# Reading a nanobody interface on a RelE/ParE family toxin

A phenylalanine on a target helix is the landmark of this site, with valines and a leucine continuing a hydrophobic strip along the next turns. The target is a type II toxin-antitoxin system RelE/ParE family toxin from Streptomycetaceae, and the binder is a nanobody.

Target sequence: MSGFDDAPDHEDGEDDPIVLSPQVEEFLDDPSTPAEVFSAVVAFLVDLRENPFPHLSMPVPGRPGMHSAPLRRDVGLVEYAVDEEADPPRVYVSRILRAD

Starting nanobody: QVQLQESGGGLVQAGGSLRLSCTTSGRTSSIIADSWFRQAPGEEREFVGAIVPALGATYYADSVKGRFTISRDNAKNTFYLQMNSLKTEDTAVYYCAAADRILGFEEEDFDYWGQGTQVTVSS

Predicted structure:
């Protein structure tokens, strides 16, 4: 058993539909994040693996291919892009924008 | 049927360490979060921490941050709670839990539960 492989990172990524930016990875590791914000973000990311087109997704003006969607309980927004040409489609999650 | 079983509980002195294991049988791909809770006598079950394996994400209650670590061995269908720098207030029955959805980290958000294992921290 090597290191902390018990909390797997999808770093080999070729079959993982979600690719997280360094900012998002740092967000998930931040111990100061409130439980409500953390749970909303991880629930959104899990749902995005199943369906990359949430109902409230909106294009980001001036950023072709970029979308934003609200997090539940109004705690923030997620910005992401969908590469529909990949098989399966890949989702690049670029930023978490907290409402506070 | 999804079944969870804790092991590794016992008596330990304050400042010591203990590792709990939760072995899952009948695990389906619908389970997306694994968690530890604890319950001291006369209190409600309290969230300790969770892991979302698909994201490699962990989250901990403030009272255990920096002292407890959750990890998972996918090959053994087992996840762990490593408890370091134990305090007498960590004395409780520890439960493992799992969820099909991430609704939150409250007791009612988890679908499957173990029977519990006693951890006693003596001064």

All structures here are models, and each effect on binding is a computed judgment of the predicted interface, not a measurement. Numbering is sequential along each chain rather than following an antibody scheme. Each trial is compared with the baseline, meaning the best design so far.

## Trial 1: p.Tyr59Glu

Binder Tyr59, in CDR2, rests against target Thr33, Ala35 and Phe38 and hydrogen-bonds to the backbone of the first two. Glutamate here is predicted to impair binding, and the variant has no reliable docking position. A carboxylate probably replaces neither the ring's packing nor the hydroxyl's ability to donate a hydrogen bond.

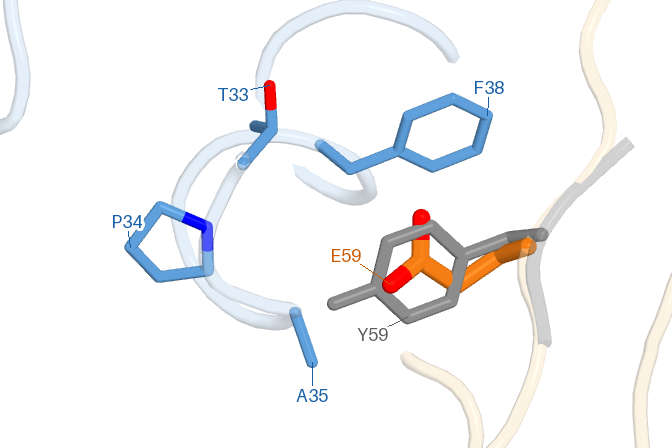
The p.Tyr59Glu variant laid onto the baseline pose near target Thr33, Ala35 and Phe38, with the old side chain gray, the new one orange and target residues blue. Here and below, any dashes link polar atoms that lie close in one sampled model; some don't hold up in repeat predictions, and the text doesn't count them.

## Trial 2: p.Thr58Lys, p.Tyr59Leu and p.Ile102Arg

Tyr59 changes again, along with Thr58, which grazes target Leu28 and Phe38, and CDR3's Ile102, which covers target Val42 and Ala43 and bonds to Arg72 through its backbone. The combination underperforms in silico. No pose is trustworthy, so the cause is open: losing the ring and bringing two positive charges to a nonpolar surface are both plausible.

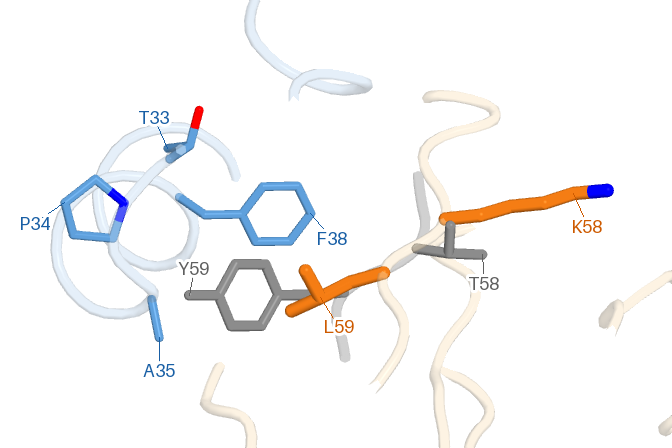
The p.Tyr59Leu and p.Thr58Lys substitutions, with target Thr33, Pro34, Ala35 and Phe38.

## Trial 3: p.Phe105Leu

Phe105 in CDR3 lies against target Phe38 and Ser39. Leucine is computed to be unfavorable, leaving the complex poorly defined. Hydrophobicity alone seems insufficient, perhaps because a broad, flat ring fits the target's phenylalanine better.

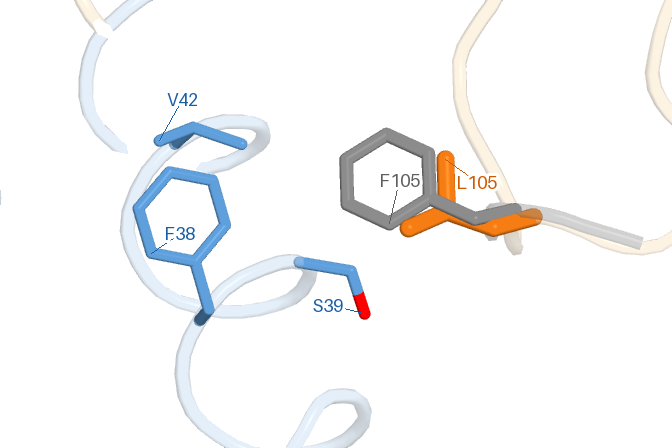
The p.Phe105Leu variant on the baseline pose, beside target Phe38, Ser39 and Val42.

## Trial 4: p.Ile51Phe

Ile51 in CDR2 has no persistent contact with the target. Phenylalanine is expected to hurt, and the nanobody's placement becomes uncertain. The contacts do not explain this, though a bulkier residue might disturb the loop's support.

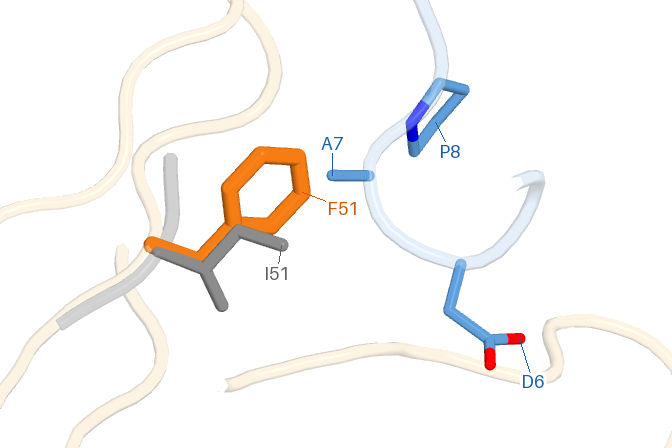
The p.Ile51Phe variant on the baseline pose, with target Asp6, Ala7 and Pro8.

## Trial 5: p.Leu55Ala, p.Thr58Phe and p.Leu103Trp

In CDR2, Leu55 nestles among target Val42, Leu45 and Val46, while Thr58 skims Leu28 and Phe38. CDR3's Leu103 makes a backbone hydrogen bond to target Arg72. Together the substitutions are expected to reduce affinity, and no dependable pose emerges. Alanine may leave the hydrophobic patch uncovered, but either new ring could also contribute.

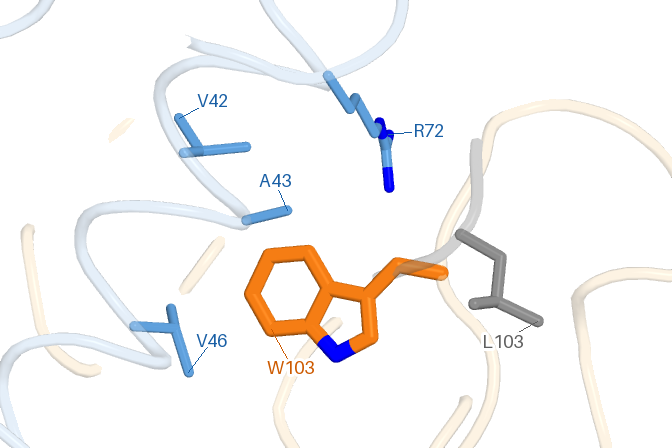
The p.Leu103Trp substitution on the baseline pose, with target Val42, Ala43, Val46 and Arg72.

## Trial 6: p.Ala33Ile, p.Pro53Val and p.Ala57Pro

Ala33 in CDR1 makes no stable target contact. In CDR2, Pro53 brushes target His10, and Ala57 lightly meets Phe38 and Val42. This variant outperforms the baseline in silico by a wide margin, and all three substitutions carry forward.

The pose shifts. Pro57 presses on target Leu28, Phe38 and Val42, and binder Val52 gains contact with Val42 as binder Leu55 loses it. Neither Ile33 nor Val53 steadily touches the target, so any contribution from them is probably indirect, through loop shape. This trial cannot separate the three.

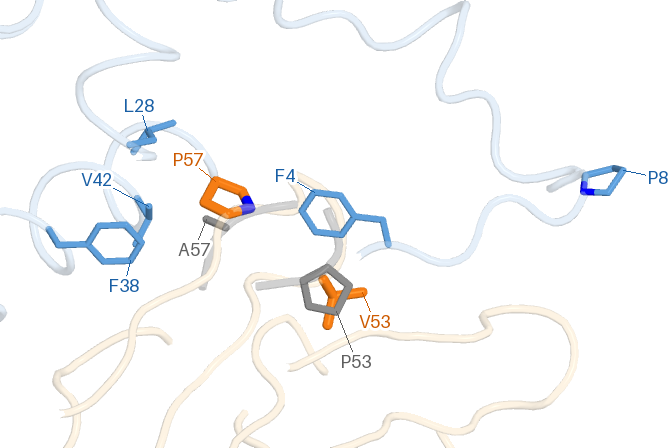
The p.Ala57Pro and p.Pro53Val substitutions, with target Phe4, Pro8, Leu28, Phe38 and Val42.

## Trial 7: p.Ile32Phe and p.Val52Trp

On the new baseline, Ile32 in CDR1 touches target Val46, and Val52 in CDR2 touches Val42. The aromatic pair is predicted to impair binding severely. The model finds no convincing arrangement, suggesting too little room against the helix for one or both rings.

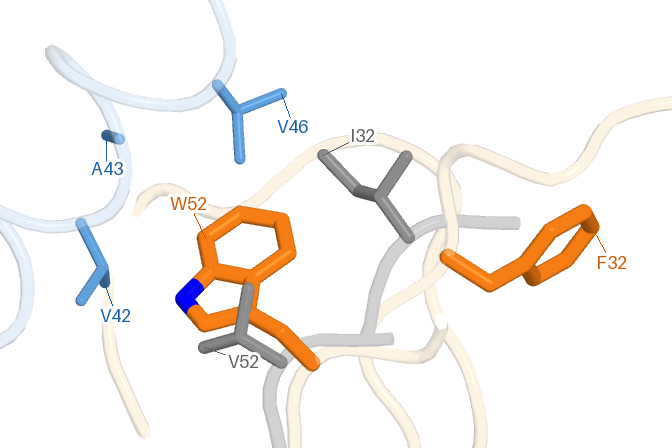
The p.Val52Trp and p.Ile32Phe substitutions on the baseline pose, facing target Val42, Ala43 and Val46.

## Trial 8: p.Thr58Ile

Binder Thr58 sits at the fringe of target Leu28 and Phe38. Isoleucine is computed to be roughly neutral and is not kept. It only grazes Phe38, so the added hydrocarbon apparently finds little to bury against.

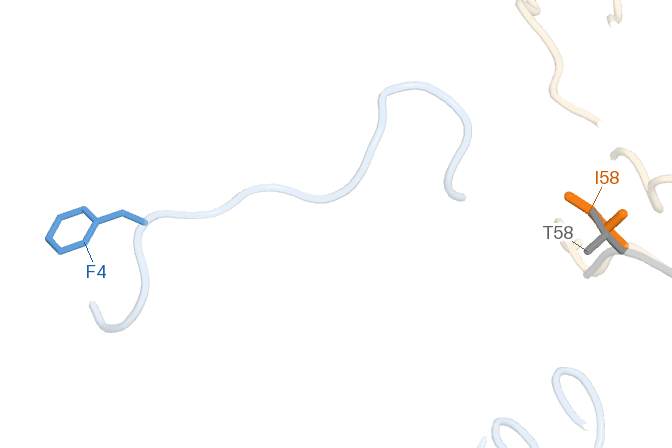
The p.Thr58Ile substitution, shown with target Phe4.

## Trial 9: p.Pro57Ala

Binder Pro57 contacts target Leu28, Phe38 and Val42. Restoring alanine is predicted to improve binding, and this becomes the baseline.

Ala57 only brushes Phe38 and Val42, but binder Leu55 regains its contact with Val42. A smaller, less constrained residue may let CDR2 seat better. This also suggests that the gain in trial 6 comes from the other substitutions, despite proline's conspicuous contacts.

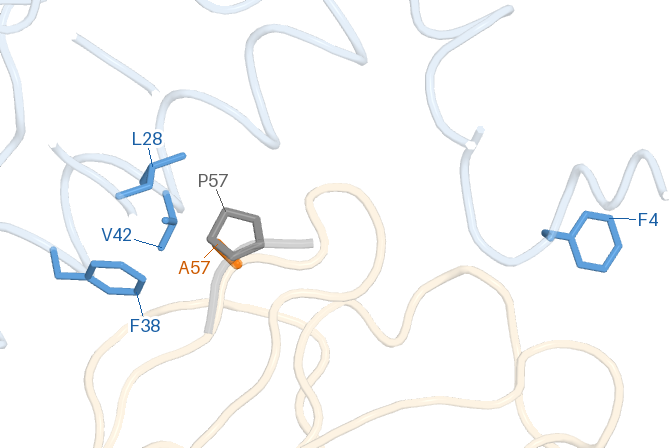
The p.Pro57Ala substitution, with target Phe4, Leu28, Phe38 and Val42.

## Trial 10: p.Val52Thr, p.Leu55Tyr and p.Ile102Val

All three binder residues converge on target Val42. Leu55 also reaches target Leu45 and Val46, while Ile102 meets Ser39, Ala43 and, through its backbone, Arg72. The set is computed to be strongly unfavorable, with no well-defined pose. Changing polarity and size together probably spoils the nonpolar fit around Val42.

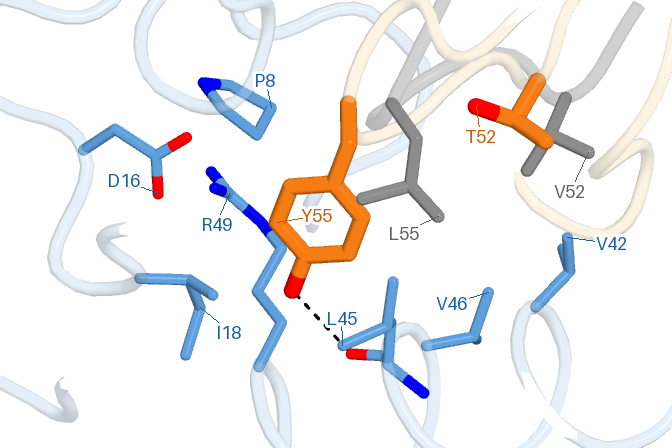
The p.Leu55Tyr and p.Val52Thr substitutions, with target residues including Val42, Leu45, Val46 and Arg49.

## Trial 11: p.Leu103Asp and p.Gly104Asp

In CDR3, the Leu103 backbone bonds to target Arg72, and Gly104 lightly touches Ser39 and Arg72. The two aspartates are expected to reduce affinity.

In a shifted pose, both form salt bridges with target Arg73 and hydrogen bonds with Ser39, Asp103 through its backbone. Asp104 also pairs with Arg72, and binder Ala57 settles onto target Phe38. The new bonds may not repay the cost of desolvating the charges or losing glycine's backbone freedom.

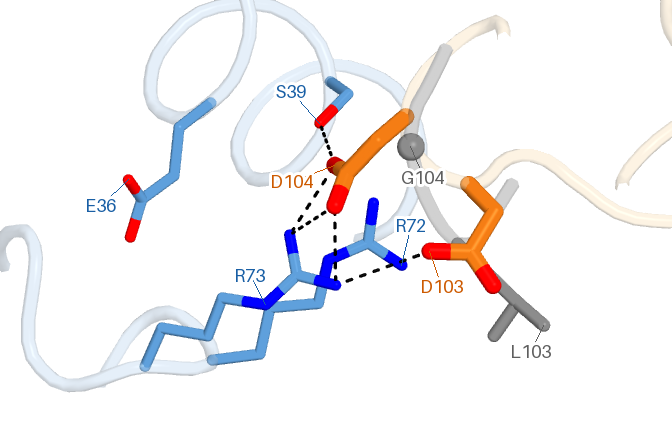
The p.Leu103Asp and p.Gly104Asp substitutions, with target Glu36, Ser39, Arg72 and Arg73.

## Trial 12: p.Ser29Phe, p.Leu55Val and p.Ile102Tyr

Ser29 in CDR1 has no lasting target contact, whereas binder Leu55 and Ile102 share target Val42 and cover its neighbors. The variant underperforms badly in silico and cannot be placed with confidence. Valine may fall short of its patch, or tyrosine may crowd the helix.

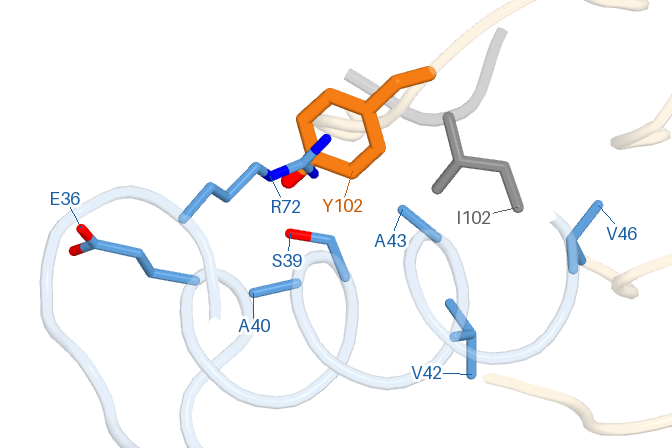
The p.Ile102Tyr substitution on the baseline pose, with target residues including Ser39, Val42, Ala43 and Arg72.

## Trial 13: p.Thr58Leu, p.Leu103Tyr and p.Phe105Tyr

Thr58 skims target Leu28 and Phe38, Leu103 bonds to target Arg72, and Phe105 now covers target Ala35, Phe38 and Ser39. These substitutions are expected to hurt considerably, and the docking becomes unreliable. An unsatisfied hydroxyl at position 105 is one possible cause, though it is not tested alone.

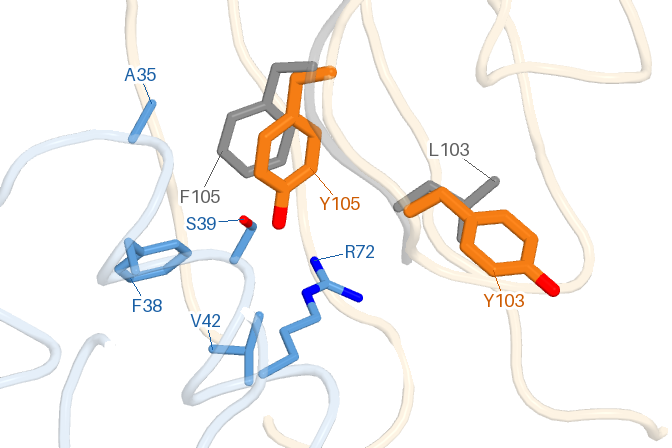
The p.Phe105Tyr and p.Leu103Tyr substitutions on the baseline pose, with target Ala35, Phe38, Ser39 and Arg72.

## Trial 14: p.Leu55Tyr and p.Thr58Met

Binder Leu55 occupies the patch formed by target Val42, Leu45 and Val46, and Thr58 is marginal to target Leu28 and Phe38. A large loss of affinity is predicted for this pair.

The pose moves, bringing binder Ala57 against Leu28 and Phe38 while Met58 stays peripheral. Tyr55 contacts target Ile18, Leu45, Val46 and Arg49 and hydrogen-bonds to the Leu45 backbone, but gives up Val42. A snug fit there may matter more than a wider reach, although methionine could share the responsibility.

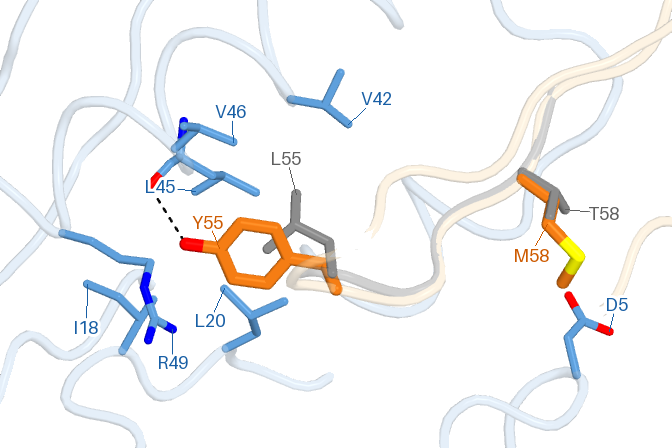
The p.Leu55Tyr and p.Thr58Met substitutions, with target residues including Ile18, Val42, Leu45, Val46 and Arg49.

## Trial 15: p.Ile32Glu and p.Val53Pro

Binder Ile32 leans on target Val46, and Val53 has no consistent target contact. The pair is expected to enhance affinity, and both substitutions enter the baseline.

Glu32 keeps the Val46 contact but lies near the like-charged target Asp47, while Pro53 makes no steady contact. These contacts do not account for the gain. Proline may stiffen CDR2 usefully, but its effect is not isolated.

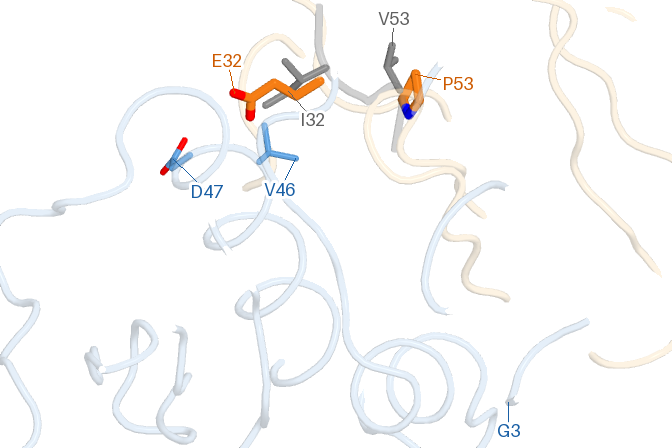
The p.Ile32Glu and p.Val53Pro substitutions, with target Gly3, Val46 and Asp47.

## Trial 16: p.Leu103Glu

Binder Leu103 engages target Arg72 through its main chain. With glutamate, predicted binding is essentially unchanged, so leucine stays. The backbone bond persists and no salt bridge appears, which suggests that this side chain contributes little directly.

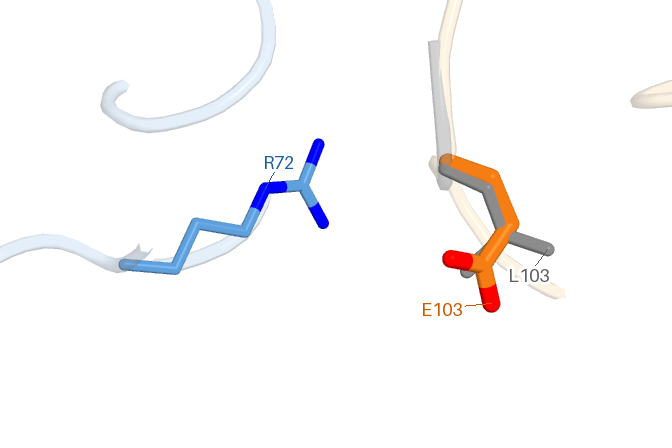
The p.Leu103Glu substitution beside target Arg72.

## The resulting design

The best design is the one from trial 15, which far outperforms the start in silico.

Final nanobody: QVQLQESGGGLVQAGGSLRLSCTTSGRTSSIEIDSWFRQAPGEEREFVGAIVPALGATYYADSVKGRFTISRDNAKNTFYLQMNSLKTEDTAVYYCAAADRILGFEEEDFDYWGQGTQVTVSS

With positions 53 and 57 back at their starting residues, it differs only by p.Ile32Glu and p.Ala33Ile. The net predicted gain therefore belongs to this CDR1 pair. Ile33 is present in every improved baseline and may support the binding loops, but it is never tested alone.

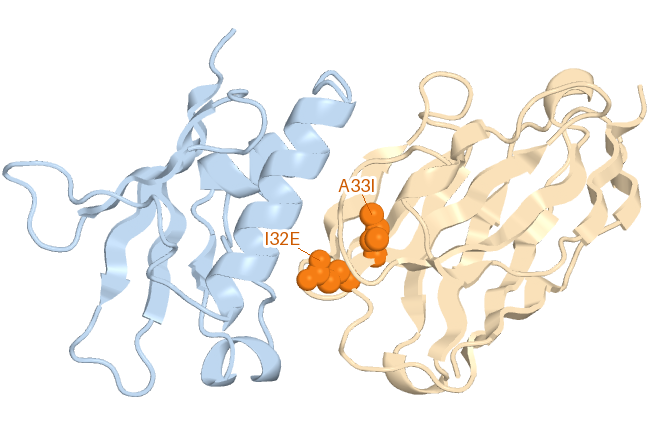
The final complex, with the target pale blue, the binder pale orange and side chains that differ from the start as orange spheres.

## What this target wants

The predictions favor closely fitted nonpolar side chains along the target helix. Around target Phe38 they favor aromatics: binder Phe105, and Tyr59 with its hydrogen bonds to the target backbone at Thr33 and Ala35. Around target Val42 they favor the branched aliphatics Val52, Leu55 and Ile102, together with a small alanine at binder position 57 and the Glu32 and Ile33 pair in CDR1.

At the edges, binder Lys65 bonds to the backbone of target Pro31, Ala54 meets target Arg49, and the main chain at binder positions 102 and 103 holds target Arg72. Isoleucine at 58 and glutamate at 103 are tolerated without predicted benefit.

The predictions disfavor removing the ring at binder position 59 or 105, or adding one at 51. They also disfavor combinations that put aromatics at 32 and 52, resize Leu55 or Ile102, or place aspartates at both 103 and 104. Extra contacts, even salt bridges, do not by themselves signal better predicted binding at this site.